Side chains for a minibinder against a DUF2240 family protein

The target was a DUF2240 family protein, or possibly one domain of it. Its site was a mostly helical surface, where nonpolar side chains lay among acidic and basic ones.

The target sequence: MDLRRTVAAPFRQRGVEELGESEFVAAIAMDRRWYSPAQAKRLLDVADGEGLIDRSDDAVAPTFDVGETSIPEEFSPGEDLLRDRSAFERVLDVLTDAGHEKREAVAGINQLQSDLGVTIEAAAVVYARRQGEPVTDVAERARSELAADE

The starting design, a minibinder of 91 residues: SFESFKELLKKLLKRLKKLIKEVSEKNDIDDDEIKIQSKDLNIDDDDSDKDASKKVKKFLKKVKKKYSKLPNADEAVSFINDFFQFIDKYQ

Predicted complex (target, then binder):
């Protein structure tokens, strides 16, 4: 939710559906002073990885309805939003958004990890698939991340 | 549909000018040299983004030197530091 609010703000302020990347960074870092320019660029990378924006050349567009996004007047994002989420965290968010209880999901994933002798990320994907939840996108991203970590 | 990088620089300079004015008034100091230097920034359509950036960075160094030790200048100095970083990320 806080990540969506942070990403939505520049588009709502300008009343547009698309911004140049430098315009987005200036709106976050120079106008709102929420982050430094380097952190605002990092925000774009995080938002892209979370599927919240489409990036093409120098253009940035949200993938969600920014007009329906609630942004409280006192809202200010924390630096924790710039942290990359693990595949485990992404799977937990899918499960909890679908109405699964977090503690039960964590316990089930841990049990599955022990039973199968796999990584926690692999167990999380298997668990969510067994619950009938779509995790193909998360699984592909996790595979890509593992390939980058030789 | 997108603002050019030079238009963004001009908008940010206008905001900095307001911050400088506020700091100068709170400290009863003369900002005439800085205002004159700001008017002398000749960023035209024929300047490359790199040349425009060089002009702005030179101006930012001068403003930071004058204002960095003054009370009530924290916002202006922080803005200048972030303005430098913004330019470095995009030129």
């Amino acid at each position: 939710m806080d990540l969506r609010r942070t990403v939505a703000a520049p588009f709502r302020q300008r009343g547009v559906e698309e911004l140049g990347e430098s315009e987005f960074v200036a709106a976050i870092a120079m106008d709102r002073r929420w982050y430094s320019p380097a952190q605002a660029k990092r925000l774009l990378d995080v938002a892209d990885g979370e599927g919240l924006i489409d990036r093409s050349d120098d253009a940035v567009a949200p993938t969600f309805d920014v007009g329906e996004t609630s942004i409280p007047e006192e809202f200010s994002p924390g630096e924790d939003l710039l942290r990359d989420r693990s595949a485990f965290e992404r799977v937990l968010d899918v499960l909890t958004d679908a109405g699964h209880e977090k503690r039960e999901a964590v316990a089930g994933i841990n049990q599955l990890q022990s039973d199968l002798g796999v990584t926690i990320e692999a167990a999380a994907v298997v668990y969510a698939r067994r619950q009938g939840e779509p995790v193909t996108d998360v699984a592909e991203r996790a595979r890509s991340e593992l390939a980058a970590d030789e | 549909s997108f603002e050019s990088f030079k238009e963004l620089l001009k908008k940010l300079l206008k905001r900095l000018k307001k911050l400088i004015k506020e700091v100068s008034e709170k400290n009863d100091i003369d900002d005439d040299e800085i205002k004159i230097q700001s008017k002398d920034l000749n960023i035209d359509d024929d300047d490359s983004d790199k040349d425009a950036s060089k002009k702005v960075k030179k101006f930012l160094k001068k403003v930071k030197k004058k204002y960095s030790k003054l009370p009530n200048a924290d916002e202006a100095v922080s803005f200048i530091n972030d303005f430098f970083q913004f330019i470095d990320k995009y030129q």

Every structure and outcome here was computed, so each verdict came from a prediction rather than an experiment.

At the start, the binder faced the target with its opening loop and its first and fourth helices. Together they covered the target's Val25, Ala26, Met30 and Pro37 and reached its charged Glu23, Asp31, Arg33 and Lys41. Each variant made one change to the best design so far, the incumbent, and was compared with it.

The first variant changed lysine 89 to aspartate in the binder's fourth helix, and predicted binding improved greatly. The lysine had rested against the target's Ala38 and Lys41, placing two positive charges together. Aspartate formed a salt bridge with Lys41, so a likely repulsion gave way to an attraction. Although the binder's Gln85 lost its hydrogen bond to the target backbone at Ala38, this variant became the incumbent.

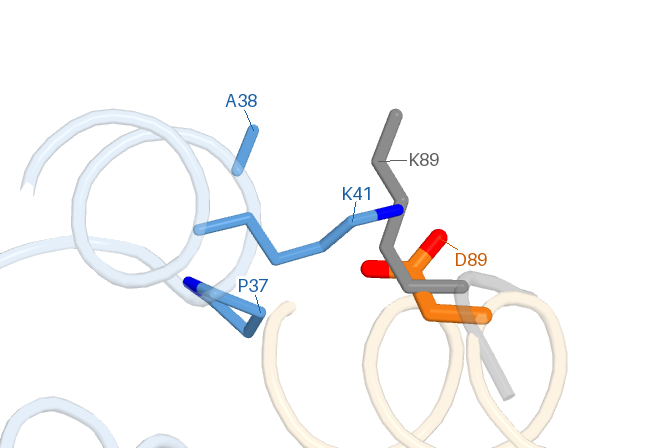
Lysine 89 to aspartate, with the old side chain in gray, the new one in orange, and the target's Pro37, Ala38 and Lys41 in blue. These views use one predicted model apiece and draw its polar contacts as dashes; a bond that most other predictions lack is treated as absent in the text.

In the first helix, changing arginine 15 to threonine reduced predicted binding. Arginine had hydrogen-bonded to the target backbone at Met30 and Asp31, whereas threonine made no lasting contact. It was probably too short to span the gap.

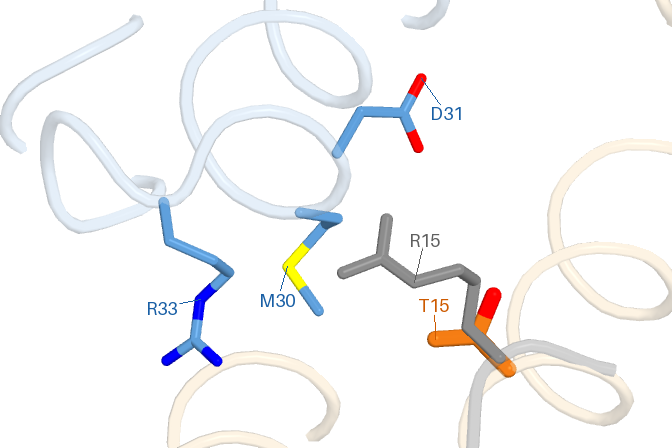
Arginine 15 to threonine, beside the target's Met30, Asp31 and Arg33.

With aspartate 82 to glutamate, in the fourth helix, computed binding went down sharply. Aspartate had fitted against the target's Met30 and Pro37 while forming a salt bridge with Arg33. The variant could not be placed reliably on the target. Since the charge was the same, the extra methylene group may have spoiled a close fit.

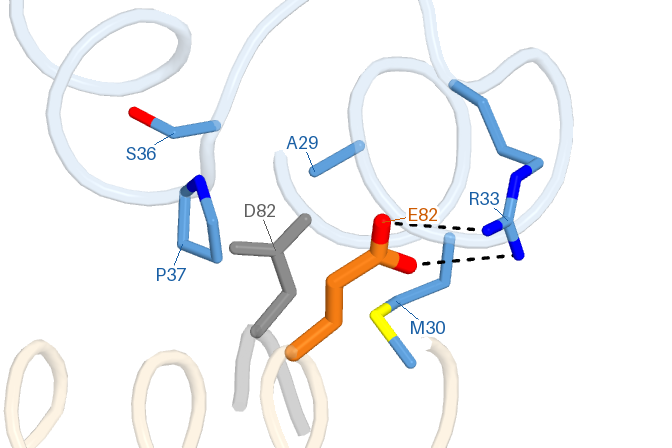
Aspartate 82 to glutamate, among the target's Met30, Arg33 and Pro37.

One turn away, phenylalanine 79 to isoleucine greatly reduced predicted binding. The ring had lain against the target's Met30 and Arg33, and without it no dependable complex emerged. Isoleucine is also nonpolar, which suggested that the ring's reach or flat shape mattered.

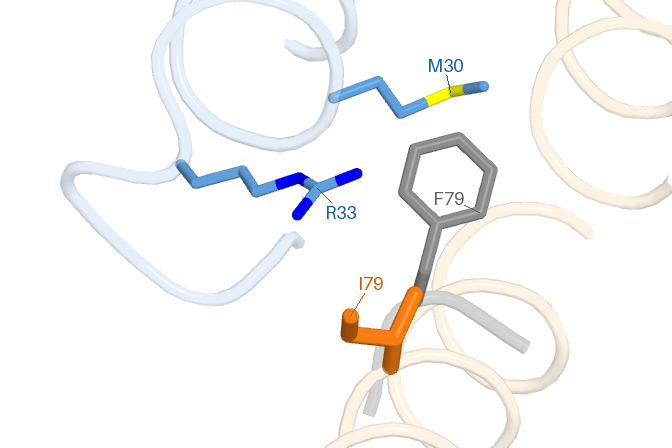
Phenylalanine 79 to isoleucine, with the target's Met30 and Arg33.

In the opening loop, phenylalanine 2 to serine left predicted binding essentially unchanged. Phenylalanine had touched the target's Glu18, Leu19, Gly20 and Ala59, while serine only grazed Glu23. Those ring contacts apparently contributed little, and the incumbent stayed.

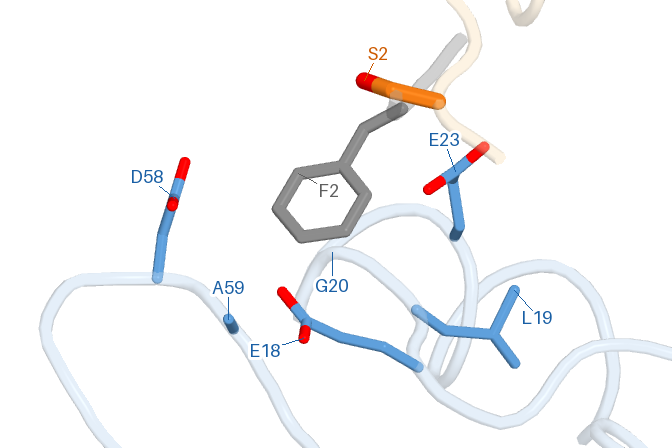
Phenylalanine 2 to serine, near the target's Glu18, Leu19, Gly20, Glu23 and Ala59.

Next came leucine 8 to aspartate, in the first helix, and computed binding fell steeply. Leucine had nestled against the target's Ser22 and Glu23. The variant's placement was uncertain, but burying a negative charge near that glutamate would plausibly be costly.

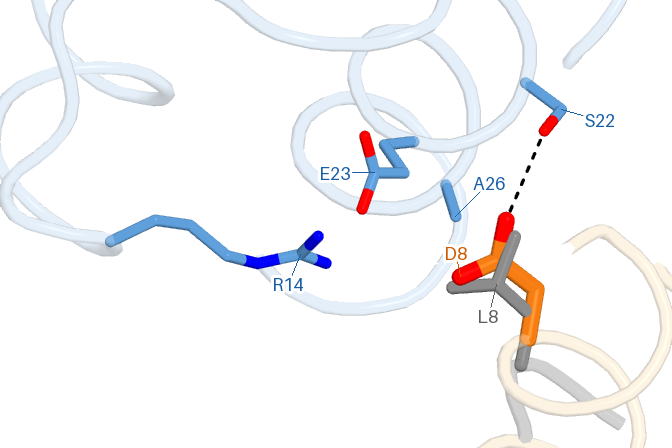
Leucine 8 to aspartate, facing the target's Ser22, Glu23 and Ala26.

Changing phenylalanine 86 to leucine, in the fourth helix, reduced predicted binding. Leucine met the same target residues, Ser22, Val25 and Ala26, but perhaps filled the space less completely. Contacts elsewhere shifted too, including the loss of a hydrogen bond from the binder's Arg15 to the target backbone at Asp31.

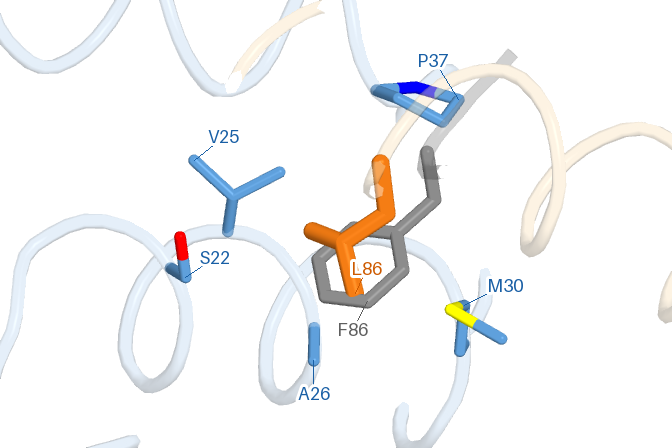
Phenylalanine 86 to leucine, against the target's Ser22, Val25 and Ala26.

With lysine 11 to tyrosine, in the first helix, computed binding went up. Lysine had no consistent partner, whereas tyrosine leaned on the target's Asp31 and hydrogen-bonded to it. A rigid ring tipped with a hydroxyl probably suited this spot better than a flexible chain. The binder's Phe2 also shifted toward the target's Arg14 and Glu23. This variant took over as the incumbent, carrying both Tyr11 and Asp89.

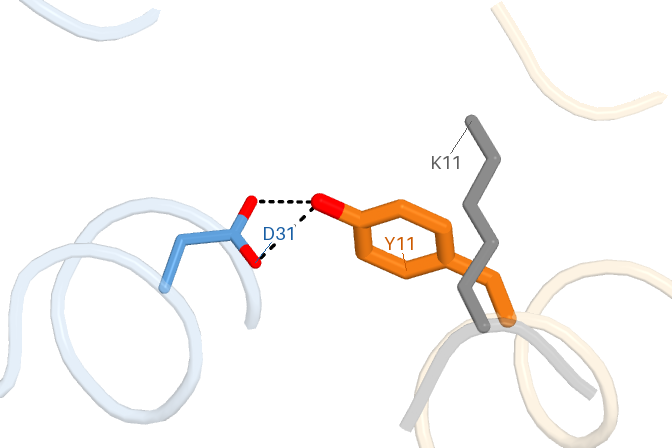
Lysine 11 to tyrosine, next to the target's Asp31.

The change of phenylalanine 86 to glutamate reduced predicted binding by a wide margin. The ring had covered the target's Ser22, Val25 and Ala26, and the variant found no convincing bound arrangement. That largely nonpolar patch presumably offered a carboxylate little in return for shedding its water.

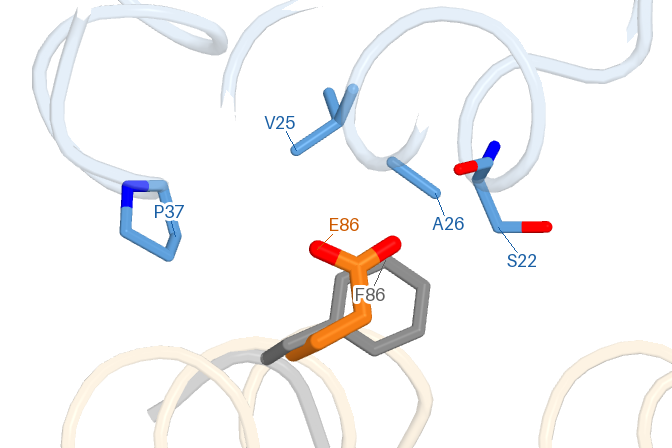
Phenylalanine 86 to glutamate, overlaid on the earlier design's pose, with the target's Ser22, Val25, Ala26 and Pro37.

Serine 78 to valine, in the fourth helix, sent computed binding down. Serine had hydrogen-bonded to the target's Arg33, which valine hardly reached. That arginine also traded its salt bridge with the binder's Asp82 for one with the binder's Glu75, a rearrangement that may have accounted for the loss.

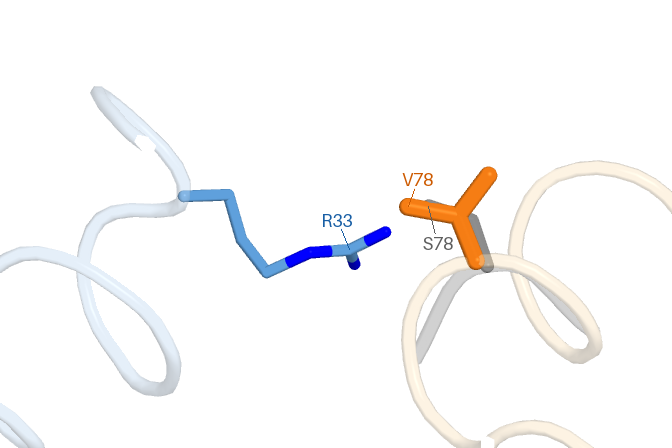
Serine 78 to valine, beside the target's Arg33.

Another variant changed aspartate 89 to leucine, and predicted binding improved. Leucine gave up the salt bridge but stayed against the target's Lys41 and added contact with Pro37. The binder's Gln85 also regained its hydrogen bond to the target backbone at Ala38. The earlier gain here may therefore have owed much to removing a positive charge, with nonpolar packing more useful still than a charge pair. Leu89 joined Tyr11 in the new incumbent.

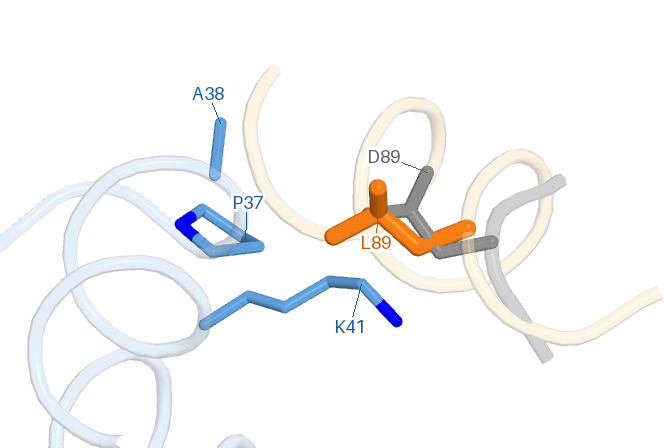
Aspartate 89 to leucine, with the target's Pro37, Ala38 and Lys41.

Back in the first helix, leucine 8 to asparagine strongly reduced predicted binding. In the incumbent, leucine sat against the target's Ser22 and Ala26. Asparagine hydrogen-bonded to Ser22 but lost that packing, and the binder's Phe5 and Phe79 lost contacts as well. The new bond seemed a poor exchange for a nonpolar fit.

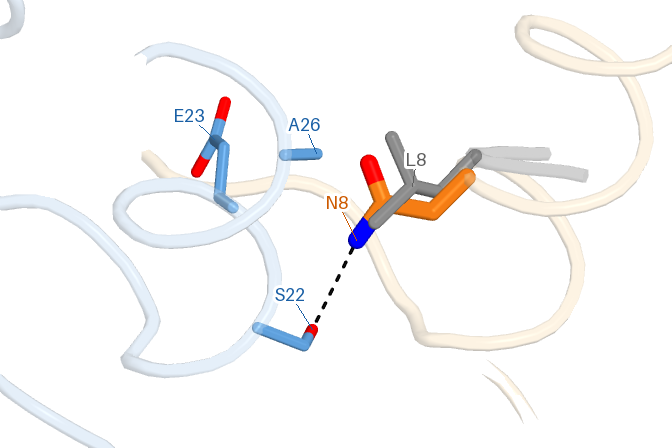
Leucine 8 to asparagine, near the target's Ser22, Glu23 and Ala26.

Changing aspartate 82 to isoleucine lowered computed binding. Isoleucine kept the contacts with the target's Met30 and Pro37 but could not form a salt bridge with Arg33, which again turned to the binder's Glu75. The binder's Gln85 also let go of the target's Ala38. Taken with the glutamate variant, this suggested that both charge and length counted here.

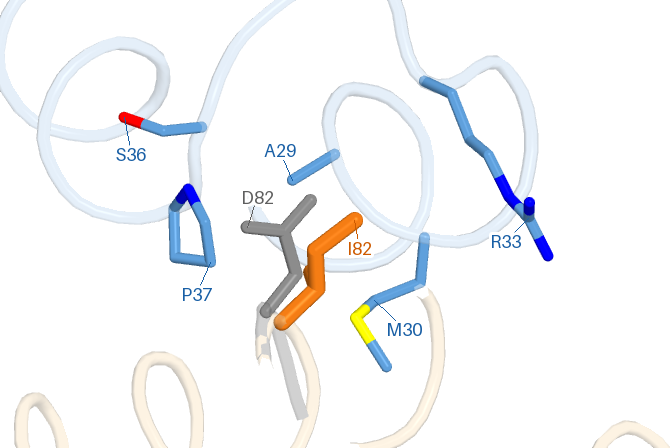
Aspartate 82 to isoleucine, among the target's Met30, Arg33 and Pro37.

With leucine 8 to glutamine, predicted binding was greatly reduced. Leucine's fit against the target's Ser22 and Ala26 gave way to a complex too uncertain to interpret. Since neutral amides fared badly here just as aspartate had, polarity was a likelier common cause than charge.

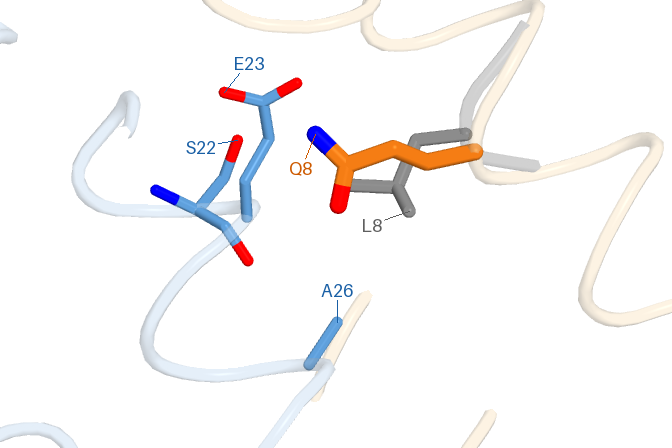
Leucine 8 to glutamine, overlaid on the earlier design's pose, with the target's Ser22, Glu23 and Ala26.

Serine 78 to glutamine made no appreciable difference to computed binding, so serine stayed. Like valine, glutamine lost the hydrogen bond and only brushed the target's Arg33, but this time the binder's Asp82 kept its salt bridge. That pointed to the bridge as the more valuable interaction.

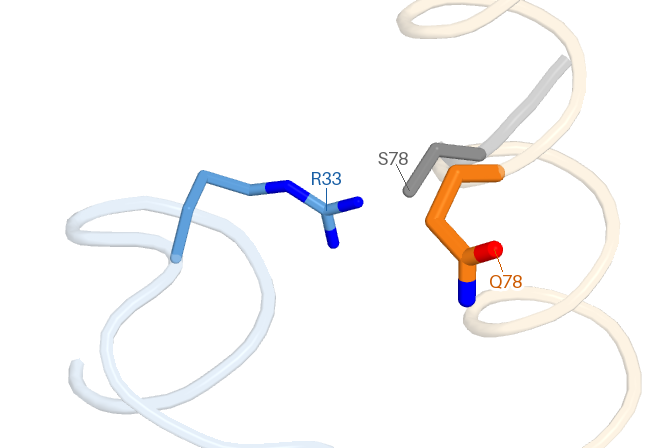
Serine 78 to glutamine, beside the target's Arg33.

After a change of arginine 15 to lysine, predicted binding was about the same. In this incumbent, arginine formed a salt bridge with the target's Asp31, and lysine did likewise. Either long, positive side chain appeared to serve, and arginine was retained.

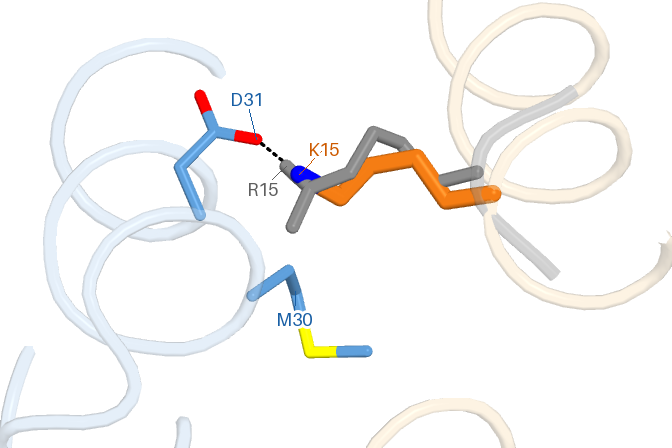
Arginine 15 to lysine, with the target's Met30 and Asp31.

Phenylalanine 86 to arginine drove computed binding far down. The ring had rested on the target's Ser22, Val25, Ala26 and Pro37, and the variant yielded no trustworthy placement. This patch seemed to tolerate a positive charge as poorly as a negative one.

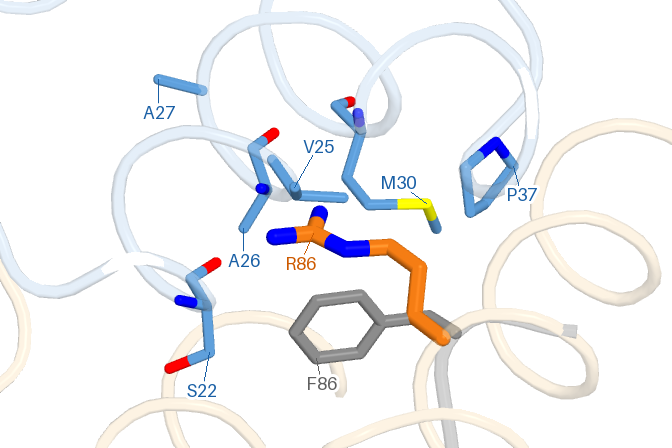
Phenylalanine 86 to arginine, overlaid on the earlier design's pose, with the target's Ser22, Val25, Ala26 and Pro37.

Phenylalanine 86 to tryptophan left predicted binding roughly level. Tryptophan covered the same target residues and added a hydrogen bond to the backbone of Ser22, with no evident benefit. A broad aromatic face was probably what mattered, and phenylalanine remained.

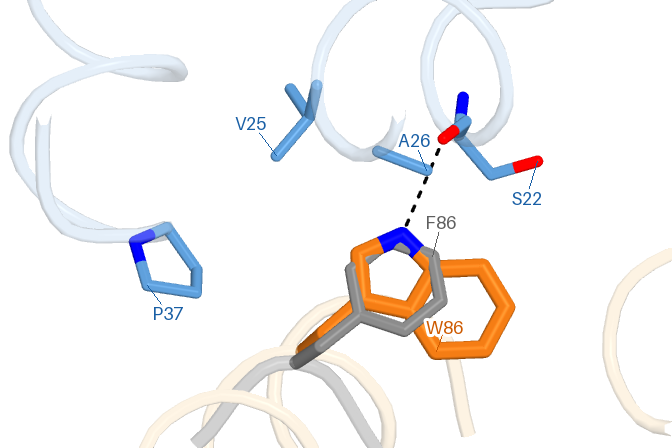
Phenylalanine 86 to tryptophan, against the target's Ser22, Val25, Ala26 and Pro37.

The best design overall thus differed from the start by lysine 11 to tyrosine and lysine 89 to leucine. Its predicted binding was greatly improved over the start, and its interface was modelled with confidence.

Its sequence: SFESFKELLKYLLKRLKKLIKEVSEKNDIDDDEIKIQSKDLNIDDDDSDKDASKKVKKFLKKVKKKYSKLPNADEAVSFINDFFQFIDLYQ

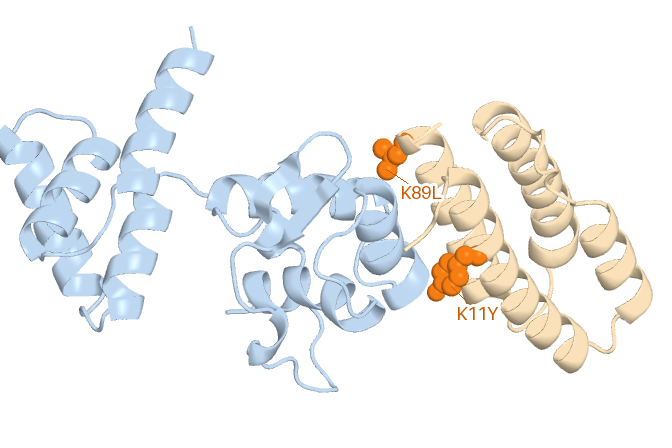
The whole final complex, with the target in pale blue, the binder in pale orange, and the side chains that differ from the start as orange spheres.

For this target, the predictions favored a nonpolar center on the binder: leucine at position 8 against the target's Ser22 and Ala26, phenylalanine at 79 against Met30 and Arg33, and a large aromatic ring at 86 over Val25, Ala26 and Pro37. Around it, they favored aspartate at binder position 82 for the target's Arg33, tyrosine at 11 and a long positive side chain at 15 for its Asp31, and leucine at 89 beside its Pro37 and Lys41. The binder tolerated serine at position 2 and glutamine at 78.

The choices to avoid in the binder, by the same predictions, were polar side chains at 8, charged ones or a smaller leucine at 86, isoleucine at 79, glutamate or isoleucine at 82, threonine at 15, valine at 78, and a positive charge at 89 facing the target's own lysine.